Student: How does this minibinder sit on its target, bacterial pyridoxine/pyridoxamine 5'-phosphate oxidase?

Target: MASARFPDEVLRQLADEPVIWLATVRQDGQPQVVPVWFLWDGERILIYSLPKSQKVRNIRHNPRVSLHFNSDPWAEHVTRFDGRAEIVPDAPPADRLPAYLQKYREGIAELDMTPEQFAAEYRTLIRVHVERLIHW

Starting binder: MTDEELDAFLASFRSTPSRFGRYIQGFEAWAARRGLDGDDMTYDEFVAFLRELLRRRAARRRRR

The two are predicted to dock like this:
């Protein structure tokens, strides 16, 4: 899916926003919404996580996810993605994705980590297949 | 970083909320090492994480 199918403002948000909110559903049906770092690779939303995080457990039970950016107080400017997430087997580590490092190198350094240390800890890759864009 | 500097840094999140998002990933690892769920962060847990991170960074700067 080429990035040109989204409006330019959505493509700008995907490139520039450091954080998106990820909604997943626990096995008991409880929705959870948490902020995550992410990379848009032109086709999918990529999220690196710890292997045993709650969001990873939620996705293994129910792959349905929703993601949205921060908005203004009256929700006059909204971007939301609905889709399905998968846990990628044999995922490339984060430090082998140059675009991911370009986006987050400063943030990783602020955590007192090297890219290699970050990639070794956040080794689980969540890949989101976007099925619907809601944008106004 | 002194405790006063830490308090000022924490207060800056109210005036500059975007700074909070930079530390989200680090909290997950910190929480996991303590048997906590990083996806169920409380404010007190986040503050504890920041105190440890900033003290660690300050100690490294003194050794350079």
């Amino acid at each position: 899916m080429a990035s040109a199918r989204f409006p330019d403002e959505v493509l700008r948000q995907l490139a520039d926003e450091p954080v998106i909110w990820l909604a997943t559903v626990r096995q008991d049906g409880q929705p959870q919404v948490v902020p995550v770092w992410f990379l848009w690779d032109g086709e999918r939303i990529l999220i690196y996580s710890l292997p045993k995080s709650q969001k990873v457990r939620n996705i293994r039970h129910n792959p349905r996810v929703s993601l949205h950016f921060n908005s203004d107080p009256w929700a006059e400017h909204v971007t939301r993605f609905d889709g399905r997430a998968e846990i990628v087997p044999d995922a490339p580590p984060a430090d082998r994705l140059p675009a991911y490092l370009q986006k987050y190198r400063e943030g990783i350094a602020e955590l007192d980590m090297t890219p290699e240390q970050f990639a070794a800890e956040y080794r689980t890759l969540i890949r989101v297949h976007v099925e619907r864009l809601i944008h106004w | 970083m002194t405790d006063e500097e830490l308090d000022a840094f924490l207060a800056s999140f109210r005036s500059t909320p975007s700074r909070f998002g930079r530390y989200i990933q680090g909290f997950e690892a910190w929480a996991a090492r303590r048997g906590l769920d990083g996806d169920d962060m409380t404010y007190d847990e986040f503050v504890a994480f920041l105190r440890e991170l900033l003290r660690r960074r300050a100690a490294r700067r003194r050794r350079r």

Tutor: Structures and outcomes here are all computed, not measured. The binder's second helix lies across the target's Val19, Pro35, Trp37, Leu50, Phe118 and Tyr122. Asp39, in the following binder loop, grips the target's Gln54 and Lys55, while the third helix meets the target's Glu110, Leu111 and Asp112. Each candidate mutates the template, the best binder so far, and is compared with it.

Student: What happens with serine in place of Pro17, aspartate in place of Glu45 and phenylalanine in place of Leu53?

Tutor: The modelled interface deteriorates. Binder positions 17 and 45 have no lasting target contact, whereas Leu53, on the third helix, rests against the target's Leu111. A rigid ring may fit poorly there, but the candidate cannot be placed reliably, so its contacts are unknown.

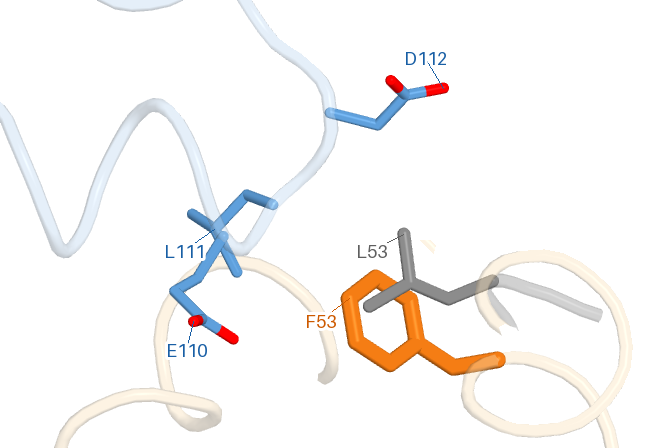
Phenylalanine in place of Leu53 near the target's Glu110, Leu111 and Asp112, with the old side chain gray, the new orange and target residues blue. The close-ups each come from a single predicted structure, whose polar contacts are dashed; the text follows the consensus of the predictions, so the two can differ.

Student: And valine in place of Arg33, glutamine in place of Leu53 and tyrosine in place of Arg57?

Tutor: This is predicted to diminish binding. In the template, Arg33 forms a salt bridge with the target's Glu121, and Arg57 hydrogen-bonds to the target's Glu110 backbone. No dependable pose emerges; removing positive charges from an acidic surface is one plausible cause.

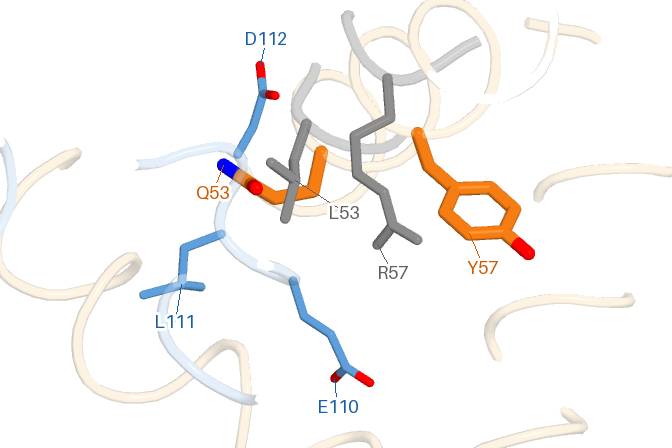
Glutamine in place of Leu53 and tyrosine in place of Arg57, overlaid on the template's pose near the target's Glu110, Leu111 and Asp112.

Student: How about glutamine in place of Glu28, glutamate in place of Asp39 and valine in place of Leu53?

Tutor: The modelled interface deteriorates, leaving the pose uncertain. Both original acids pair with the target's Lys55. Glutamate keeps the charge at binder position 39, but its extra length may spoil aspartate's hydrogen bonds to the target backbone.

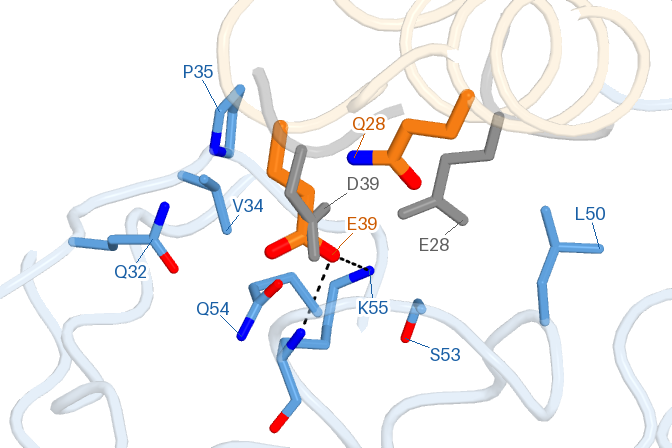
Glutamate in place of Asp39 and glutamine in place of Glu28, near the target's Leu50, Gln54 and Lys55.

Student: Phenylalanine in place of Tyr23, glycine in place of Glu28 and valine in place of Leu53?

Tutor: Predicted binding diminishes, and the placement is unreliable. The binder's Tyr23 only grazes the target, but Glu28 lies against the target's Leu50 and Tyr122. Glycine removes that side chain and may loosen the second helix.

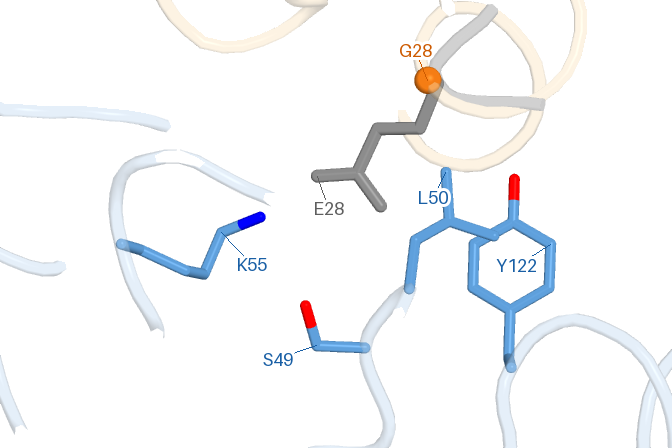
Glycine in place of Glu28, near the target's Leu50, Lys55 and Tyr122.

Student: What about asparagine in place of Asp37 and glutamate in place of Arg56?

Tutor: The modelled interface holds about level, so the template stays. In the binder's loop, Asn37 turns a glancing contact with the target's Gln54 into a hydrogen bond. Meanwhile, Glu56 trades a salt bridge with the target's Asp112 for a like-charge encounter, and the binder's Ile24 leaves the target's Val19. Gains and losses may cancel.

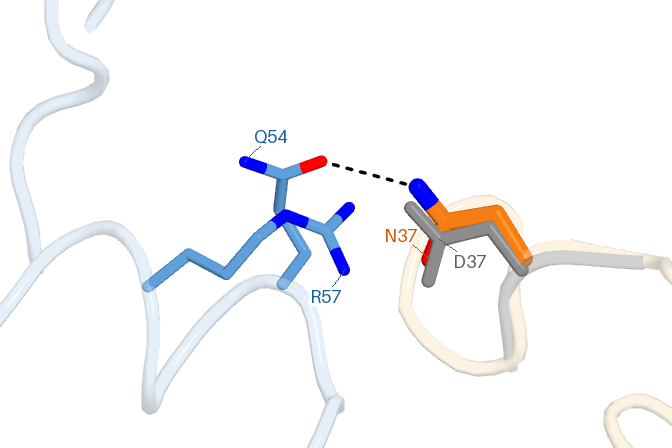
Asparagine in place of Asp37, near the target's Gln54 and Arg57.

Student: Leucine in place of Gly21 and tryptophan in place of Gln25?

Tutor: The pair is predicted to diminish binding. On the second helix, Gly21 makes a backbone hydrogen bond to the target's Trp37, and Gln25 nestles among the target's Trp37, Phe118 and Tyr122. Tryptophan may overfill that aromatic pocket, though no trustworthy pose confirms it.

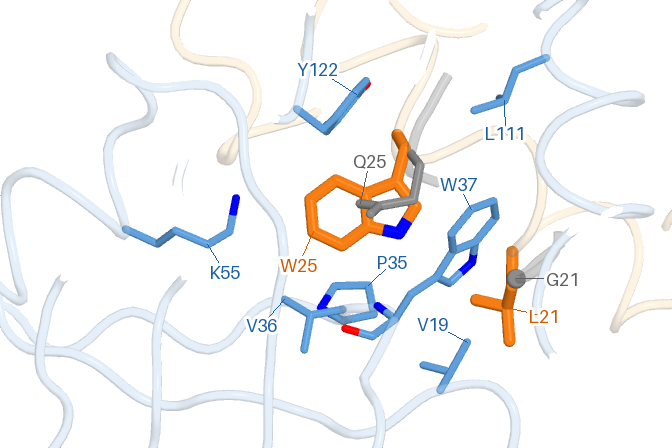
Tryptophan in place of Gln25 and leucine in place of Gly21, near the target's Val19, Trp37 and Tyr122.

Student: Lysine in place of Gly21 and glutamine in place of Asp39?

Tutor: The modelled interface deteriorates and the pose is unresolved. Glutamine cannot keep aspartate's salt bridge to the target's Lys55, and lysine brings a charge toward the nonpolar surface around the target's Trp37. Either could be responsible.

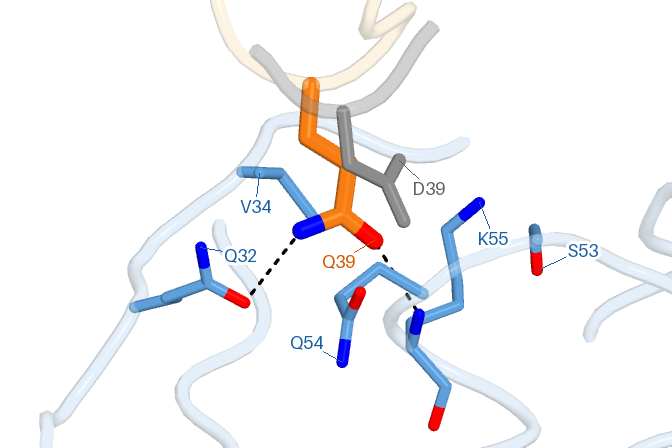
Glutamine in place of Asp39, near the target's Val34, Gln54 and Lys55.

Student: What of alanine in place of Ile24, proline in place of Gln25 and glutamate in place of Asp44?

Tutor: These are predicted to diminish binding, with no clear placement. The binder's Ile24 covers the target's Val19 and Pro35, while Asp44 has no steady partner. Proline lacks the backbone amide hydrogen a helix needs, so it may distort the stretch facing the aromatic pocket.

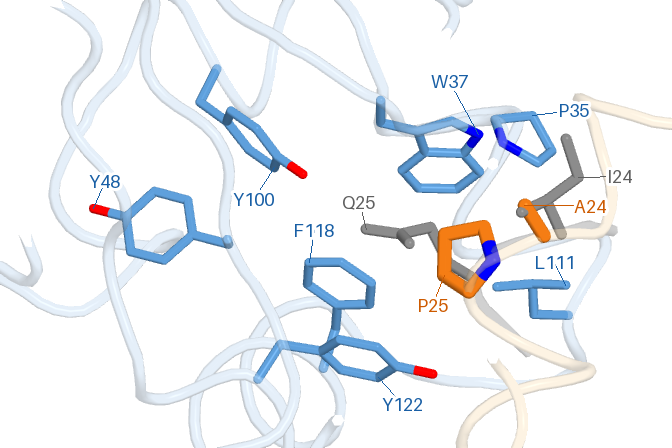
Proline in place of Gln25 and alanine in place of Ile24, near the target's Pro35, Trp37 and Tyr122.

Student: Histidine in place of Tyr23 and isoleucine in place of Gly26?

Tutor: Again the modelled interface deteriorates, without a reliable pose. Both original residues only brush the target, near its Leu111, so lost contacts explain little. Branched isoleucine may need room that glycine leaves free.

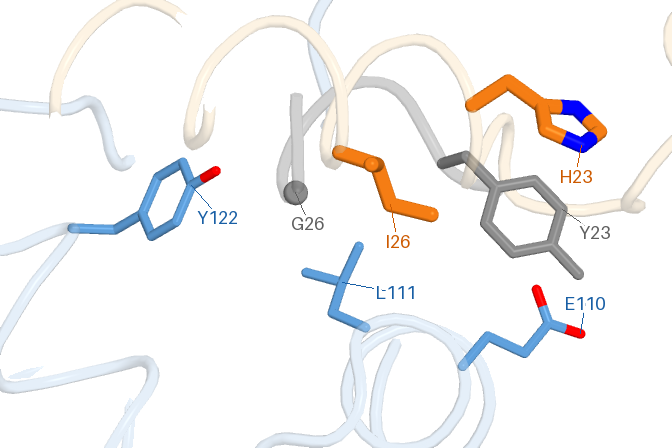
Isoleucine in place of Gly26 and histidine in place of Tyr23, near the target's Glu110, Leu111 and Tyr122.

Student: And histidine in place of Tyr23, histidine in place of Arg56 and tyrosine in place of Arg57?

Tutor: Binding is predicted to diminish. Both arginines, on the third helix, meet the target's Asp112, Arg56 through a salt bridge. Largely neutral rings may suit that acidic patch less well, but the pose is too uncertain to tell.

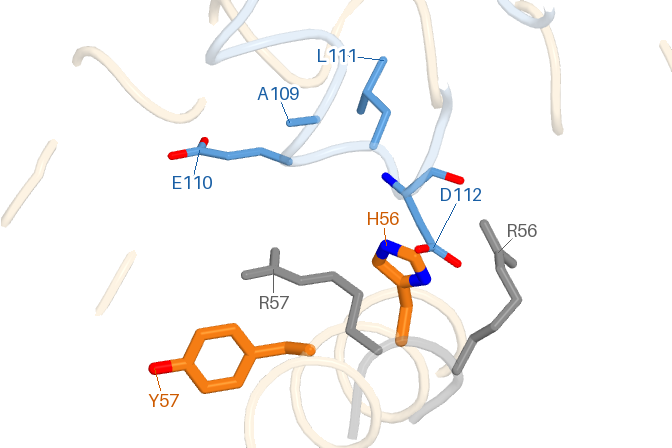
Tyrosine in place of Arg57 and histidine in place of Arg56, overlaid on the template's pose near the target's Glu110 and Asp112.

Student: Alanine in place of Gly21, alanine in place of Ile24 and arginine in place of Leu36?

Tutor: Predicted binding is essentially unchanged, and the template stays. The binder's Ala21 gives up the hydrogen bond to the target's Trp37 but touches its Val19, perhaps compensating for Ala24, which keeps only the target's Pro35. Arg36 finds no steady partner, and the binder's Asp39 and Arg57 shed some contacts.

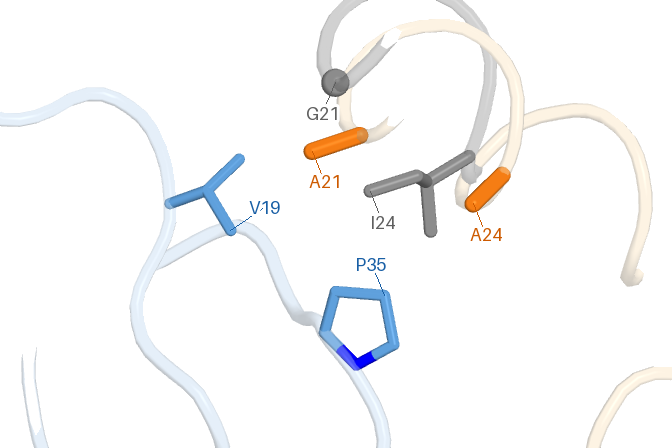
Alanine in place of both Ile24 and Gly21, near the target's Val19 and Pro35.

Student: Valine in place of Glu28, glutamate in place of Ala32 and lysine in place of Arg56?

Tutor: The modelled interface deteriorates, with no settled pose. Lysine preserves the charge facing the target's Asp112, and the original Ala32 only skims the target's Leu50. Valine loses the salt bridge to the target's Lys55 and suits helices poorly, which may contribute.

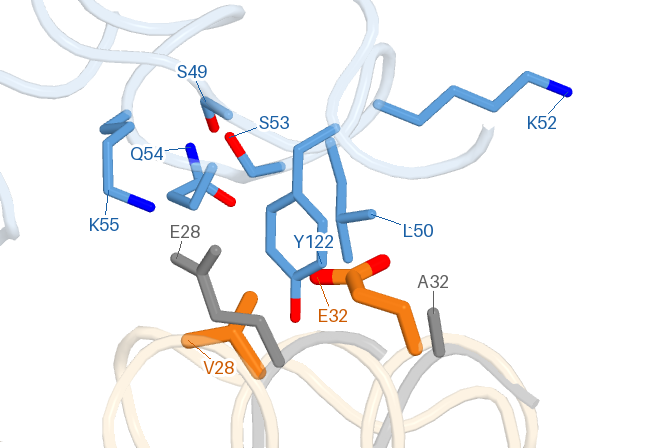
Valine in place of Glu28 and glutamate in place of Ala32, near the target's Leu50, Lys55 and Tyr122.

Student: Leucine in place of Ala32, lysine in place of Leu53 and asparagine in place of Arg56?

Tutor: This combination is predicted to diminish binding and leaves the placement in doubt. Lysine puts a charge where leucine meets the target's nonpolar Leu111, and asparagine cannot form a salt bridge with its Asp112. Their separate effects are unknown.

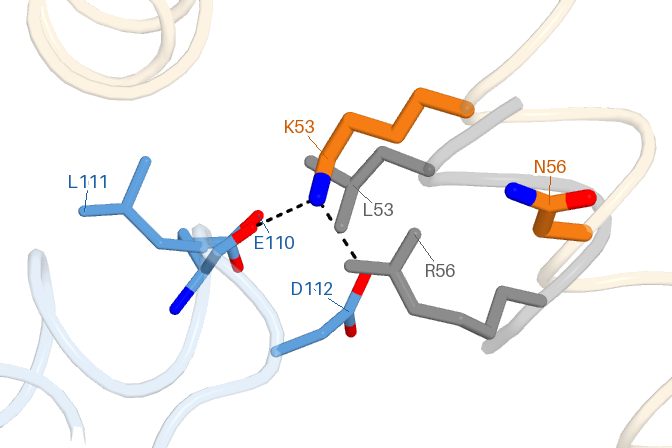
Lysine in place of Leu53 and asparagine in place of Arg56, near the target's Leu111 and Asp112.

Student: What about methionine in place of Gln25 and asparagine in place of Asp37?

Tutor: The modelled interface improves, and this becomes the template. Met25 loses glutamine's hydrogen bond to the target's Tyr48 backbone but keeps the contacts with its Trp37, Phe118 and Tyr122. A flexible, nonpolar chain plausibly suits those rings. Asn37 again bonds to the target's Gln54, so the credit may be shared, while the binder's Ile24 leaves the target's Val19.

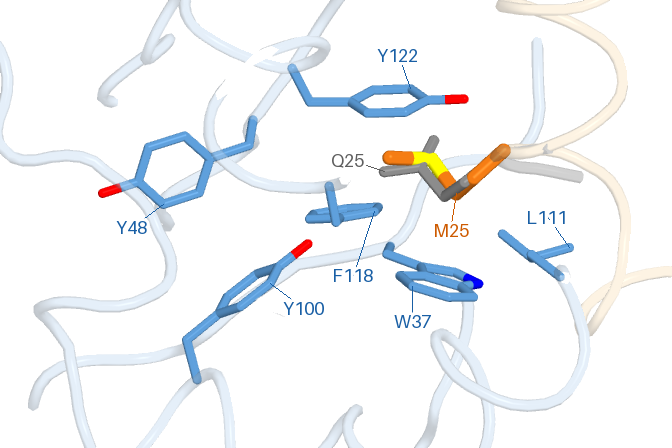
Methionine in place of Gln25, among the target's Trp37, Tyr48, Phe118 and Tyr122.

Student: Lysine in place of Arg19, tyrosine in place of Gly21 and glutamate in place of Ala32?

Tutor: Together they are predicted to boost binding, and all carry forward. The binder's Tyr21 keeps the backbone bond to the target's Trp37, lies against its Val19 and Trp21, and hydrogen-bonds to its Asn70. A ring with a polar tip seems to suit that mixed surface. The binder's Glu32 settles against the target's Leu50, Lys19 has no lasting contact, and Ala29 leaves the target's Tyr122.

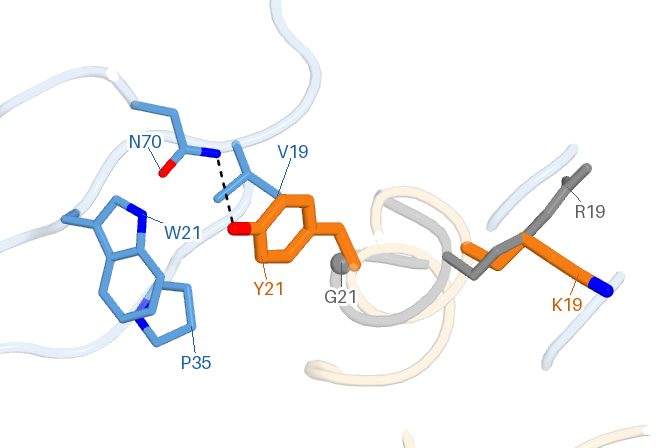
Tyrosine in place of Gly21 and lysine in place of Arg19, with the target's Val19, Trp21, Pro35 and Asn70.

Student: Valine in place of Met1, arginine in place of Glu28 and glutamate in place of Arg56?

Tutor: The modelled interface improves, giving a new template. The binder's Arg28 hydrogen-bonds to the target's Pro35 backbone but faces its Lys55 with a like charge. Neither Val1 nor Glu56 has a steady partner, so the salt bridges from positions 28 and 56 both go. The binder's Tyr21 gains the target's Pro18 and Trp37 but loses its Asn70. These contacts do not clearly explain the gain.

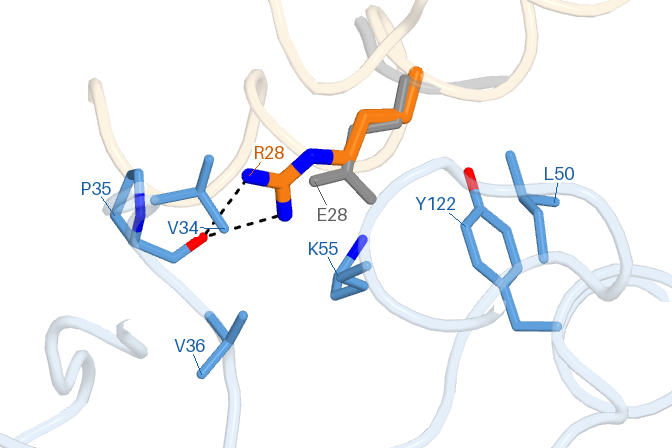
Arginine in place of Glu28, near the target's Pro35, Leu50 and Lys55.

Student: Threonine in place of Arg22 and glutamate in place of Arg55?

Tutor: This is predicted to boost binding, and both join the template. The binder's Arg22 pairs with the target's Glu106 and Glu110; Thr22 instead tucks against its Trp37, Gly107, Glu110 and Leu111. A compact residue may let the helix seat more snugly. The binder's Tyr23 gains a bond to the target's Glu110 backbone, and Tyr21 trades the target's Pro18 and Trp37 for Pro35 and Asn70. Binder position 55 has no steady contact either way.

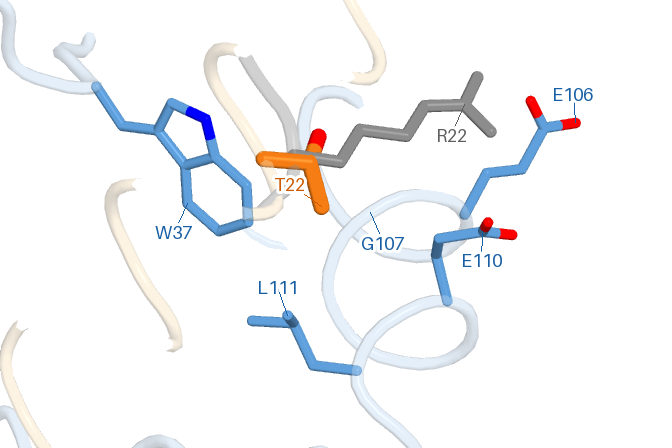
Threonine in place of Arg22, near the target's Trp37, Glu106, Glu110 and Leu111.

Student: Phenylalanine in place of Tyr23, glutamine in place of Asn37 and glycine in place of Arg60?

Tutor: The modelled interface deteriorates sharply, and no credible pose remains. Phenylalanine lacks the hydroxyl available for bonding to the target's Glu110, glutamine may overreach its Gln54, and glycine removes a salt bridge to its Asp112.

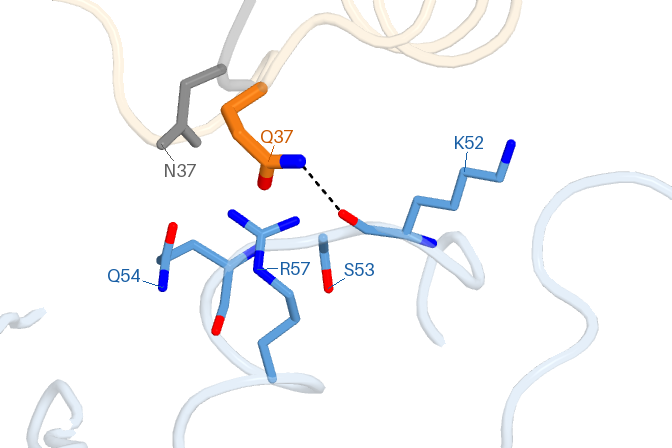
Glutamine in place of Asn37, near the target's Ser53, Gln54 and Arg57.

Student: Leucine in place of Arg28, methionine in place of Glu32 and leucine in place of Asp39?

Tutor: These are predicted to diminish binding greatly, with the pose undetermined. Methionine might still cover the target's Leu50, but leucine side chains cannot supply the polar bonds to its Pro35, Gln54 and Lys55, which probably matters.

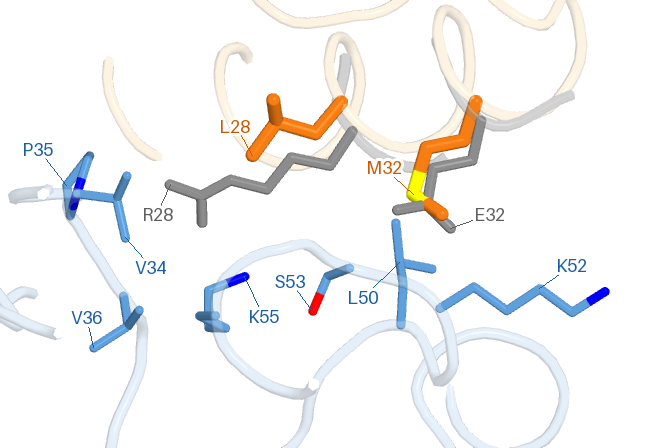
Methionine in place of Glu32 and leucine in place of Arg28, near the target's Pro35, Leu50 and Lys55.

Student: Which design comes out best?

Tutor: The template that gains Thr22 and Glu55, also carrying Val1, Lys19, Tyr21, Met25, Arg28, Glu32, Asn37 and Glu56. Its modelled interface is greatly improved over the start and confidently predicted.

Final binder: VTDEELDAFLASFRSTPSKFYTYIMGFRAWAERRGLNGDDMTYDEFVAFLRELLEERAARRRRR

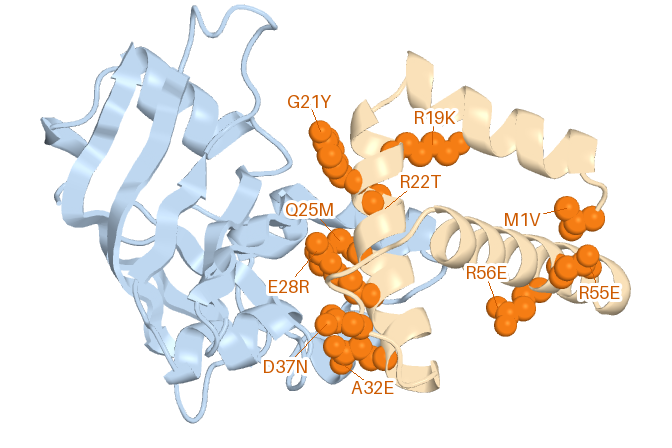
The final complex, with the target pale blue, the binder pale orange and side chains that differ from the start as orange spheres.

Student: So what does this target want from a binder?

Tutor: The predictions favor a closely fitted second helix: tyrosine at 21 against the target's Val19, Trp21 and Asn70, compact threonine at 22 by its Trp37 and Leu111, tyrosine at 23 bonding to its Glu110, and flexible methionine at 25 in its aromatic pocket. Further along, the binder's Arg28 reaches the target's Pro35 backbone, and Glu32 covers its Leu50.

Around that core, they favor short polar loop residues, Asn37 and Asp39, facing the target's Gln54 and Lys55, and arginines at 33, 57 and 60 facing its Glu121 and Asp112. The original salt bridges from binder positions 22, 28 and 56 appear dispensable. They disfavor candidates with proline or tryptophan at 25, added bulk at 26, or replacements for Tyr23, Asp39, Leu53 or Arg57. Because mutations always come in groups, each single-position preference remains an inference.